The target is a bacterial GGDEF domain-containing protein.

Target sequence: MEFSNDGIRDSLTGLMAPSLFYESADRLRSWADRKGESLALIAIDAENCDADQLISVARGMTAELRGGDLLTRIGQQKFALLLLGDRSSAGHVIFRLENTIKPRLSFRSIELDQGESIASALNRLNI

Starting nanobody, numbered sequentially along its chain: ELQLVESGGGLVQAGGSLTVSCAASGDKLRNYDVGWSRQAPGKERELVAEILPNGKINYADTVKGRFTISRDNAKNTLYLQMNSLKPEDTAMYYCAALEQEGDWYKTHWGQGTQVTVSG

Backbone model:
Amino acid sequence: MEFSNDGIRDSLTGLMAPSLFYESADRLRSWADRKGESLALIAIDAENCDADQLISVARGMTAELRGGDLLTRIGQQKFALLLLGDRSSAGHVIFRLENTIKPRLSFRSIELDQGESIASALNRLNI
Amino acid sequence: ELQLVESGGGLVQAGGSLTVSCAASGDKLRNYDVGWSRQAPGKERELVAEILPNGKINYADTVKGRFTISRDNAKNTLYLQMNSLKPEDTAMYYCAALEQEGDWYKTHWGQGTQVTVSG
Repeated sequence: MEFSNDGIRDSLTGLMAPSLFYESADRLRSWADRKGESLALIAIDAENCDADQLISVARGMTAELRGGDLLTRIGQQKFALLLLGDRSSAGHVIFRLENTIKPRLSFRSIELDQGESIASALNRLNI
Repeated sequence: ELQLVESGGGLVQAGGSLTVSCAASGDKLRNYDVGWSRQAPGKERELVAEILPNGKINYADTVKGRFTISRDNAKNTLYLQMNSLKPEDTAMYYCAALEQEGDWYKTHWGQGTQVTVSG
């Protein structure tokens, strides 16, 4: 599996590494809990994408995201995206990504339960 | 399975207006996040307008104030009214509908209709 990083950046895509994603997600979760805001976690499968396609997908998704959204490559061909919003917000983002990004991707999402850890949420999406 | 068929494209002068339509069959559009995307030659696709199932409407900044998306549930048809057209609006326009089943998502696409804005 060609999935490597320095704990800060993913070596292939330049996205934040999973460990940095977890730290950032925990801070966002704490903030959202205090404000009563919803969080949605989106699992993105880029099966059949080669390295160049993965780089292109990561770049394309980054261009479509807002500054507060958190995106990481969490496996060789898998990404995780955490955003502020509910299930409707996740649907909107997925629709935008599918309408913009050229390689075909598969999407799943859940809304985080109040106080749910990011690790628990990732496990619910089996990633 | 939901089927989407676009129509109403054509050639129009800059500053003109045009409405494109998307007729749906096989299921009700009201159950979907629906929208219009466009792709100009050599450009990436862009979602220009959408209607969420709850009726909320979003527009891309590039078309705000000029384009109007609407849905006629009785006719199961989605519309995009385009006013103050610019040459930059020249593109193939696609109707799209996002299906959600459980945690999974799938987008249905039409074949597209060409809009050309001349000079």

All structures and outcomes here reflect how a prediction model sees the interface, and none was measured in a lab.

What happens when the binder takes V34Y, A96F, A97P and L98M together? Its V34 and A97 graze target F95, A96 rests against it, and L98 contacts target G91, I94 and F95. The combination is predicted to be strongly deleterious, and the model cannot place the binder reliably. Crowding around F95 or backbone strain from proline could be responsible, but no single substitution can be blamed.

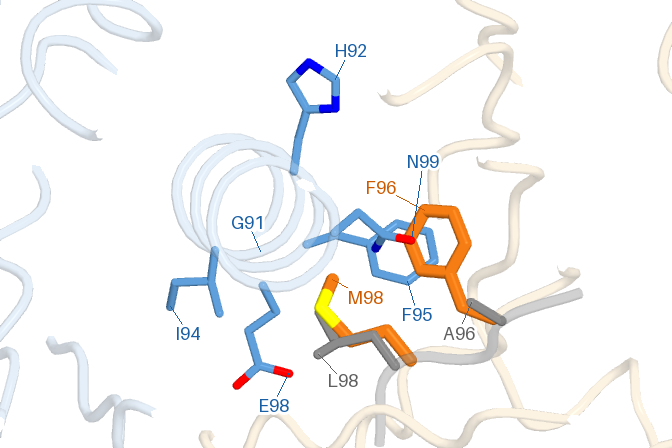
L98M and A96F are overlaid on the earlier pose near target G91, I94 and F95, with old side chains gray, new ones orange and target residues blue. In every panel, a dashed line is a polar contact in that particular model; the text goes by what most predictions agree on, which may be fewer bonds.

How does T107L fare in the binder's CDR3 loop, where threonine touches and hydrogen bonds to target E98? It is predicted to be neutral. Leucine loses the hydrogen bond but lies against target F95 and E98, suggesting that the bond is dispensable or that the added packing offsets its loss. The threonine stays.

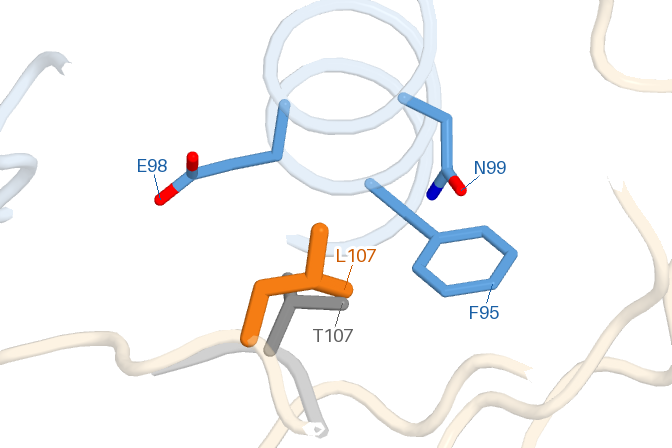
T107L is shown beside target F95, E98 and N99.

What about W104P, which replaces a CDR3 tryptophan lying against target R108? This variant scores far below the starting design and has no dependable binding pose. Proline removes a broad side chain and restricts the backbone, which may disturb the neighboring binder residues that pair with a target strand.

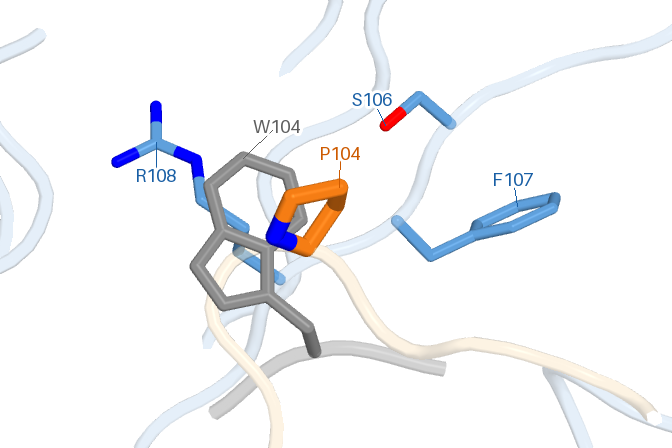
W104P appears with target S106, F107 and R108.

Does D33I change the picture in CDR1, where aspartate sits against target F95? It is predicted to strengthen binding greatly, and the variant becomes the best design so far. Isoleucine contacts both G91 and F95 on the target helix, while binder L52 gains contact with target H92. A nonpolar side chain probably suits this surface better than a charge that must shed water to approach an aromatic ring.

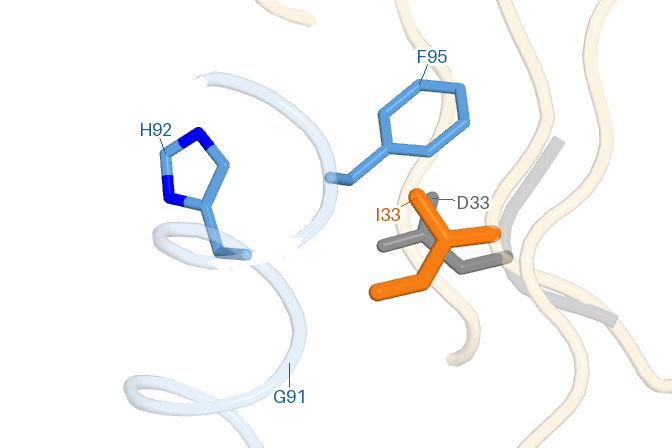
D33I is drawn with target G91, H92 and F95.

With I33 in place, what does G102Q do to a CDR3 glycine that only brushes target R87? The substitution is expected to reduce affinity and is dropped. Glutamine makes the same marginal contact, so the contacts do not explain the result. The loop may need glycine's backbone freedom.

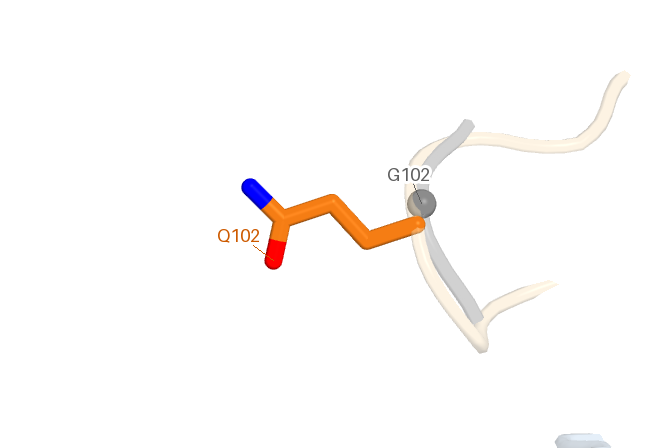
G102Q is shown with no target residue close enough to draw.

Does adding a charge with Q100E matter, given that binder Q100 already leans on target R87? The variant scores about level with the best design so far and is not kept. Glutamate forms a salt bridge with R87, the backbone of binder G102 hydrogen bonds to that arginine, and binder Y105 reaches target G91. The cost of pulling charges out of water may cancel these gains.

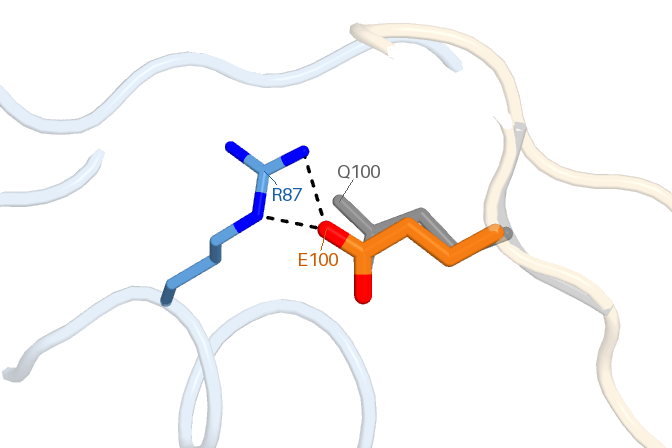
Q100E is shown next to target R87.

What if W104T puts threonine where the binder's tryptophan meets target R108? This is predicted to weaken binding. Threonine still touches R108, but binder D103 loses its salt bridge to that residue, and binder Y105 loses its backbone hydrogen bond with target F107. A small polar side chain seems less able to hold this stretch against the target strand.

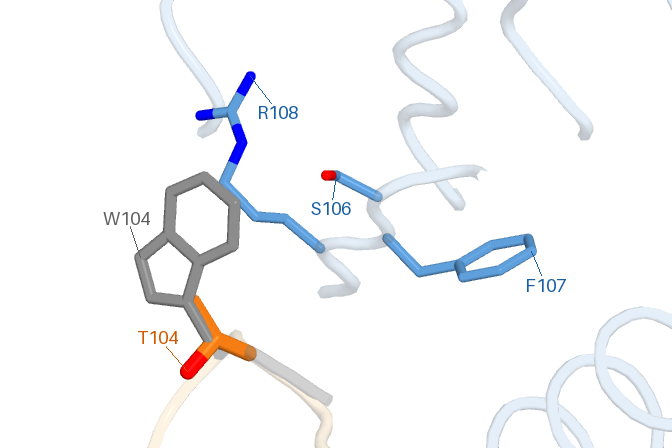
W104T is drawn alongside target S106, F107 and R108.

How do V34T, P53L, N54S and T107A work as a set? Binder V34 grazes target F95, P53 and N54 in CDR2 make no consistent target contact, and T107 hydrogen bonds to target E98. The set is predicted to be beneficial, and all four are carried forward. A107 touches E98 without the hydrogen bond, the other three remain peripheral, and binder Y105 gains contact with target G91. The loops may settle more favorably, though no one substitution can take the credit.

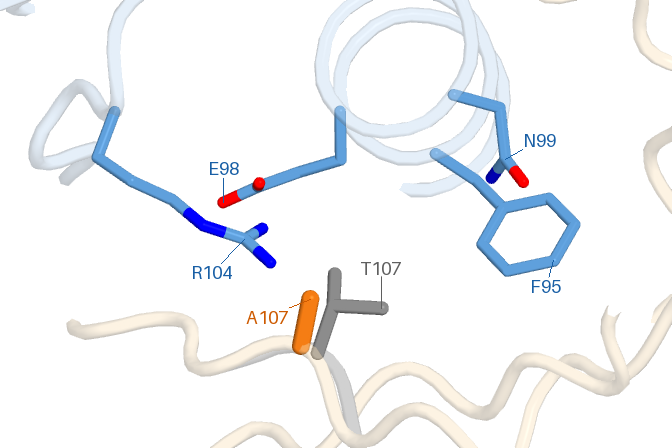
T107A appears with target F95, E98, N99 and R104.

What comes of combining I33R, G35H, L52T and G102E? Binder I33 rests on target G91 and F95, and L52 on target H92, while G35 and G102 skim target F95 and R87 respectively. The variant falls far below the best design so far, with no reliable placement on the target. Bulky or polar groups may spoil the fit against the helix, but their separate effects are unknown.

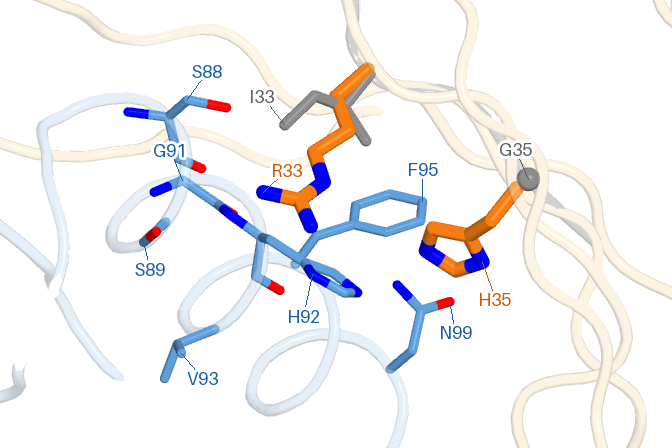
I33R and G35H are overlaid on the earlier pose near target G91, H92 and F95.

What does Y105V do? This CDR3 tyrosine contacts target G91, I94, F107, R108 and S109, hydrogen bonding to S109 and pairing backbones with F107. The substitution is expected to reduce affinity sharply. Valine keeps the backbone bond and the packing with I94 and F107 but loses the rest. Binder Q100 gains a hydrogen bond to target S109 and binder D103 meets target L125, yet these apparently cannot replace a ring that spans helix and strand.

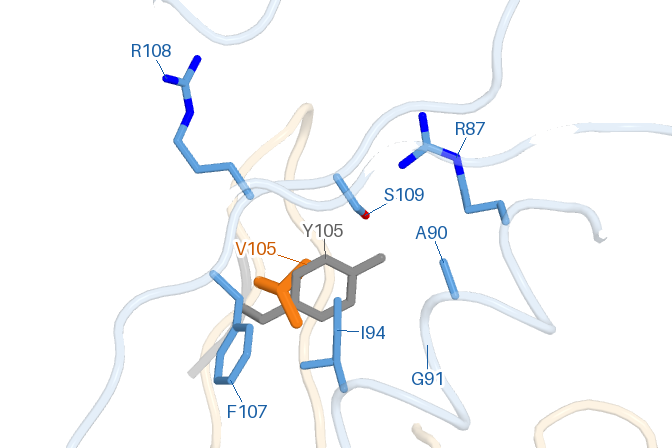
Y105V is shown among target G91, I94, F107, R108 and S109.

How does the charge reversal D103R play out? Binder D103 makes a salt bridge with target R108 and pairs its backbone with target S109. The change is predicted to be highly deleterious. Both interactions vanish, and the new residue instead makes a backbone hydrogen bond to target R66, pointing to a different pose. Repulsion from R108 is a plausible cause.

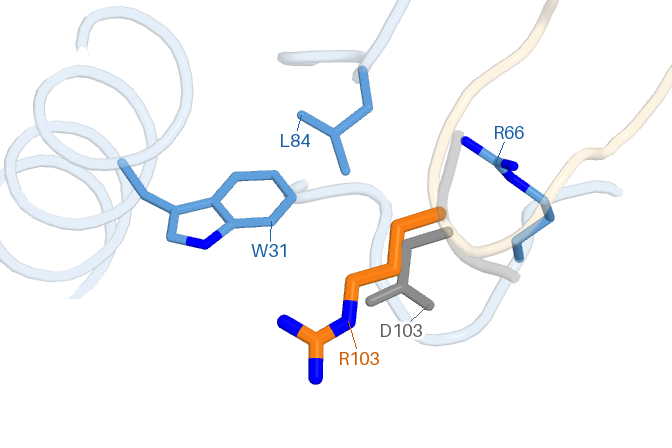
D103R is shown near target W31, R66 and L84, with the old binder overlaid on the new pose.

What is the effect of I33A, A96P, L98I and Y105E together? Binder I33, A96 and L98 surround target F95, and Y105 reaches from the target helix to the strand. The variant is predicted to weaken binding greatly, and no trustworthy pose emerges. Much of the nonpolar contact surface changes at once, which probably explains the loss without identifying a culprit.

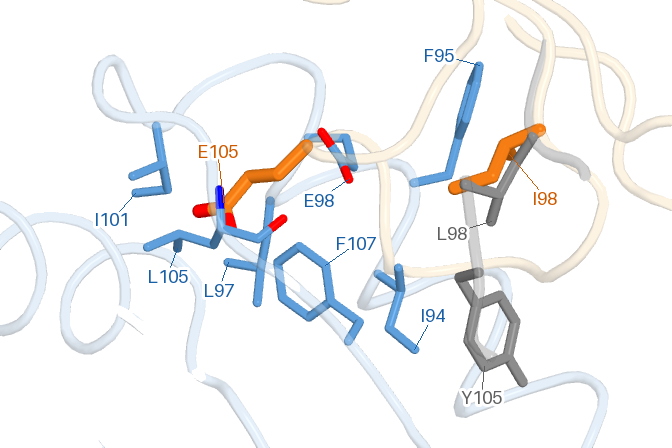
Y105E and L98I are overlaid on the earlier pose near target I94, F95, E98 and F107.

And L98F alone, at the binder leucine nestled against target G91, I94 and F95? It scores far below the best design so far, leaving the binder's placement uncertain. Phenylalanine is also nonpolar, so shape is the likely issue: its larger, rigid ring may not fit where leucine does.

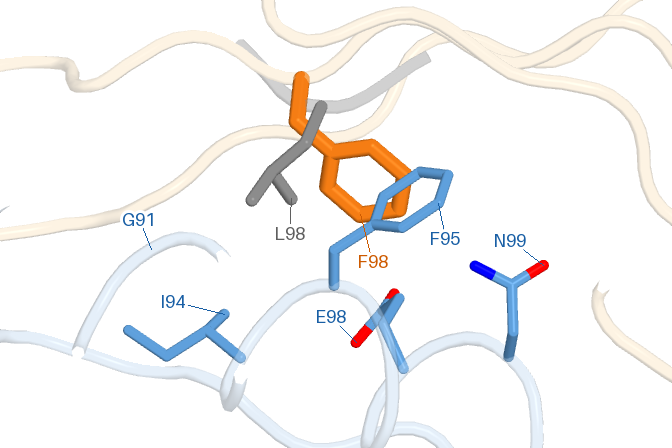
L98F is drawn with target G91, I94 and F95.

What does Y105E do by itself, replacing the binder tyrosine that lies across target I94 and F107? A large loss of affinity is predicted, and the model finds no convincing pose. Glutamate would put a charge on a largely nonpolar patch. Together with the valine variant, this suggests that both the reach and the aromatic surface of tyrosine matter.

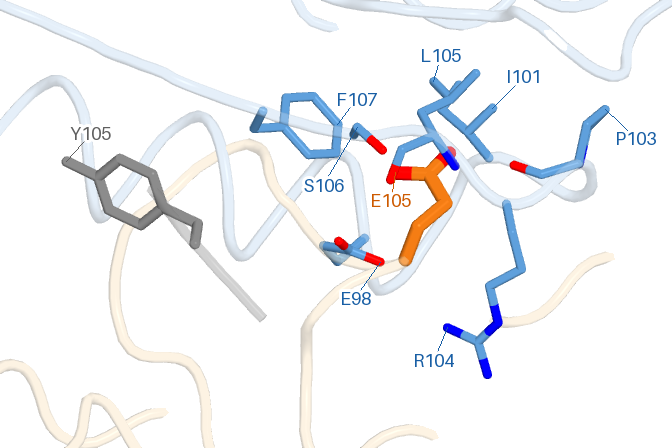
Y105E is overlaid on the earlier pose near target E98, I101, L105 and F107.

How does W104I compare with tryptophan at the binder's contact with target R108? It is predicted to be neutral, so tryptophan stays. Isoleucine maintains the contact. Set beside the proline and threonine variants, this suggests that a sizable nonpolar residue suited to an extended backbone is enough, with no ring required.

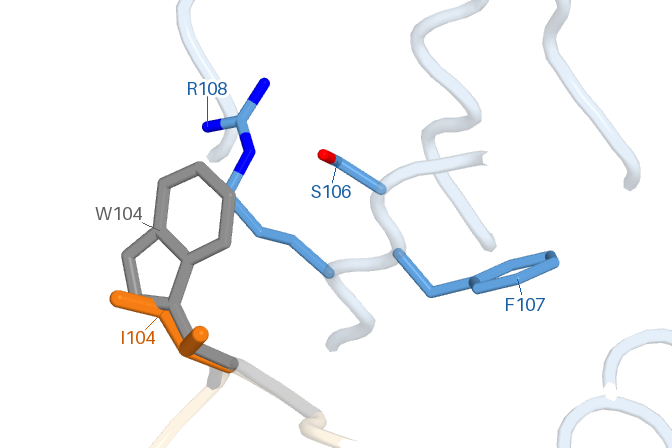
W104I appears beside target S106, F107 and R108.

What happens with D103I, which replaces the binder aspartate that bridges to target R108 and pairs backbones with target S109? It is expected to enhance affinity and joins the best design so far. Isoleucine keeps the backbone bond and settles against target R108, I110 and L125. That packing appears to outweigh losing both the salt bridge and the hydrogen bond from binder Y105 to S109. The trouble with arginine here was therefore probably more than the missing negative charge.

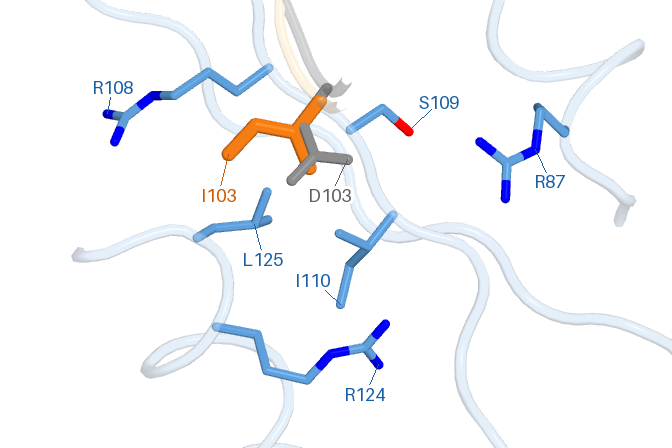
D103I is shown with target R108, S109, I110 and L125.

Does T34W matter at a CDR1 position that scarcely reaches target F95? It is predicted to be deleterious and is not kept. Tryptophan still only grazes F95, while binder L47 loses contact with target R96 and binder Y105 with target R108. The extra bulk may shift the binder without adding useful contact.

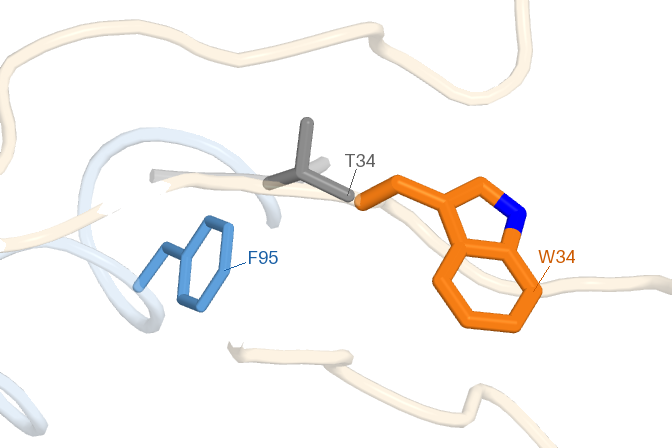
T34W is drawn near target F95.

The best design overall carries D33I, V34T, P53L, N54S, D103I and T107A. It scores far above the starting design, and its interface is predicted with confidence.

Final sequence: ELQLVESGGGLVQAGGSLTVSCAASGDKLRNYITGWSRQAPGKERELVAEILLSGKINYADTVKGRFTISRDNAKNTLYLQMNSLKPEDTAMYYCAALEQEGIWYKAHWGQGTQVTVSG

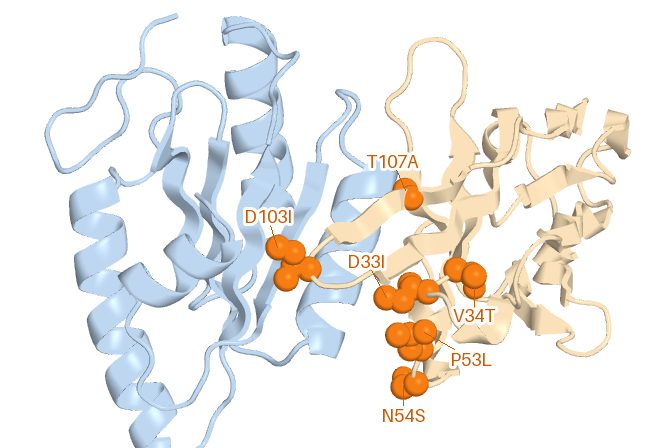
The whole final complex is shown with the target pale blue, the binder pale orange and the side chains that differ from the start as orange spheres.

The predictions favor a binder that covers G91, I94 and F95 on the target helix with closely fitting nonpolar side chains: isoleucine at binder position 33 and leucine at 98, next to the small A96. Around them, binder E50 and L52 meet target H92, and framework residues S37, R45, L47 and W109 gather near target N99, though none of these was tested alone.

Along the target strand, the predictions favor backbone pairing from binder positions 103 and 105 to target S109 and F107. Isoleucine at 103 reaches target I110 and L125, tryptophan or isoleucine at 104 lies against target R108, and tyrosine at 105 links strand and helix. Binder position 102 prefers glycine to glutamine, while 107 needs no side-chain hydrogen bond.

The binder substitutions to avoid are bulky rings at 34 or 98, arginine at 103, proline or threonine at 104, and valine or glutamate at 105. On this surface, well-fitted nonpolar contact does more for predicted binding than the salt bridges to target R87 and R108.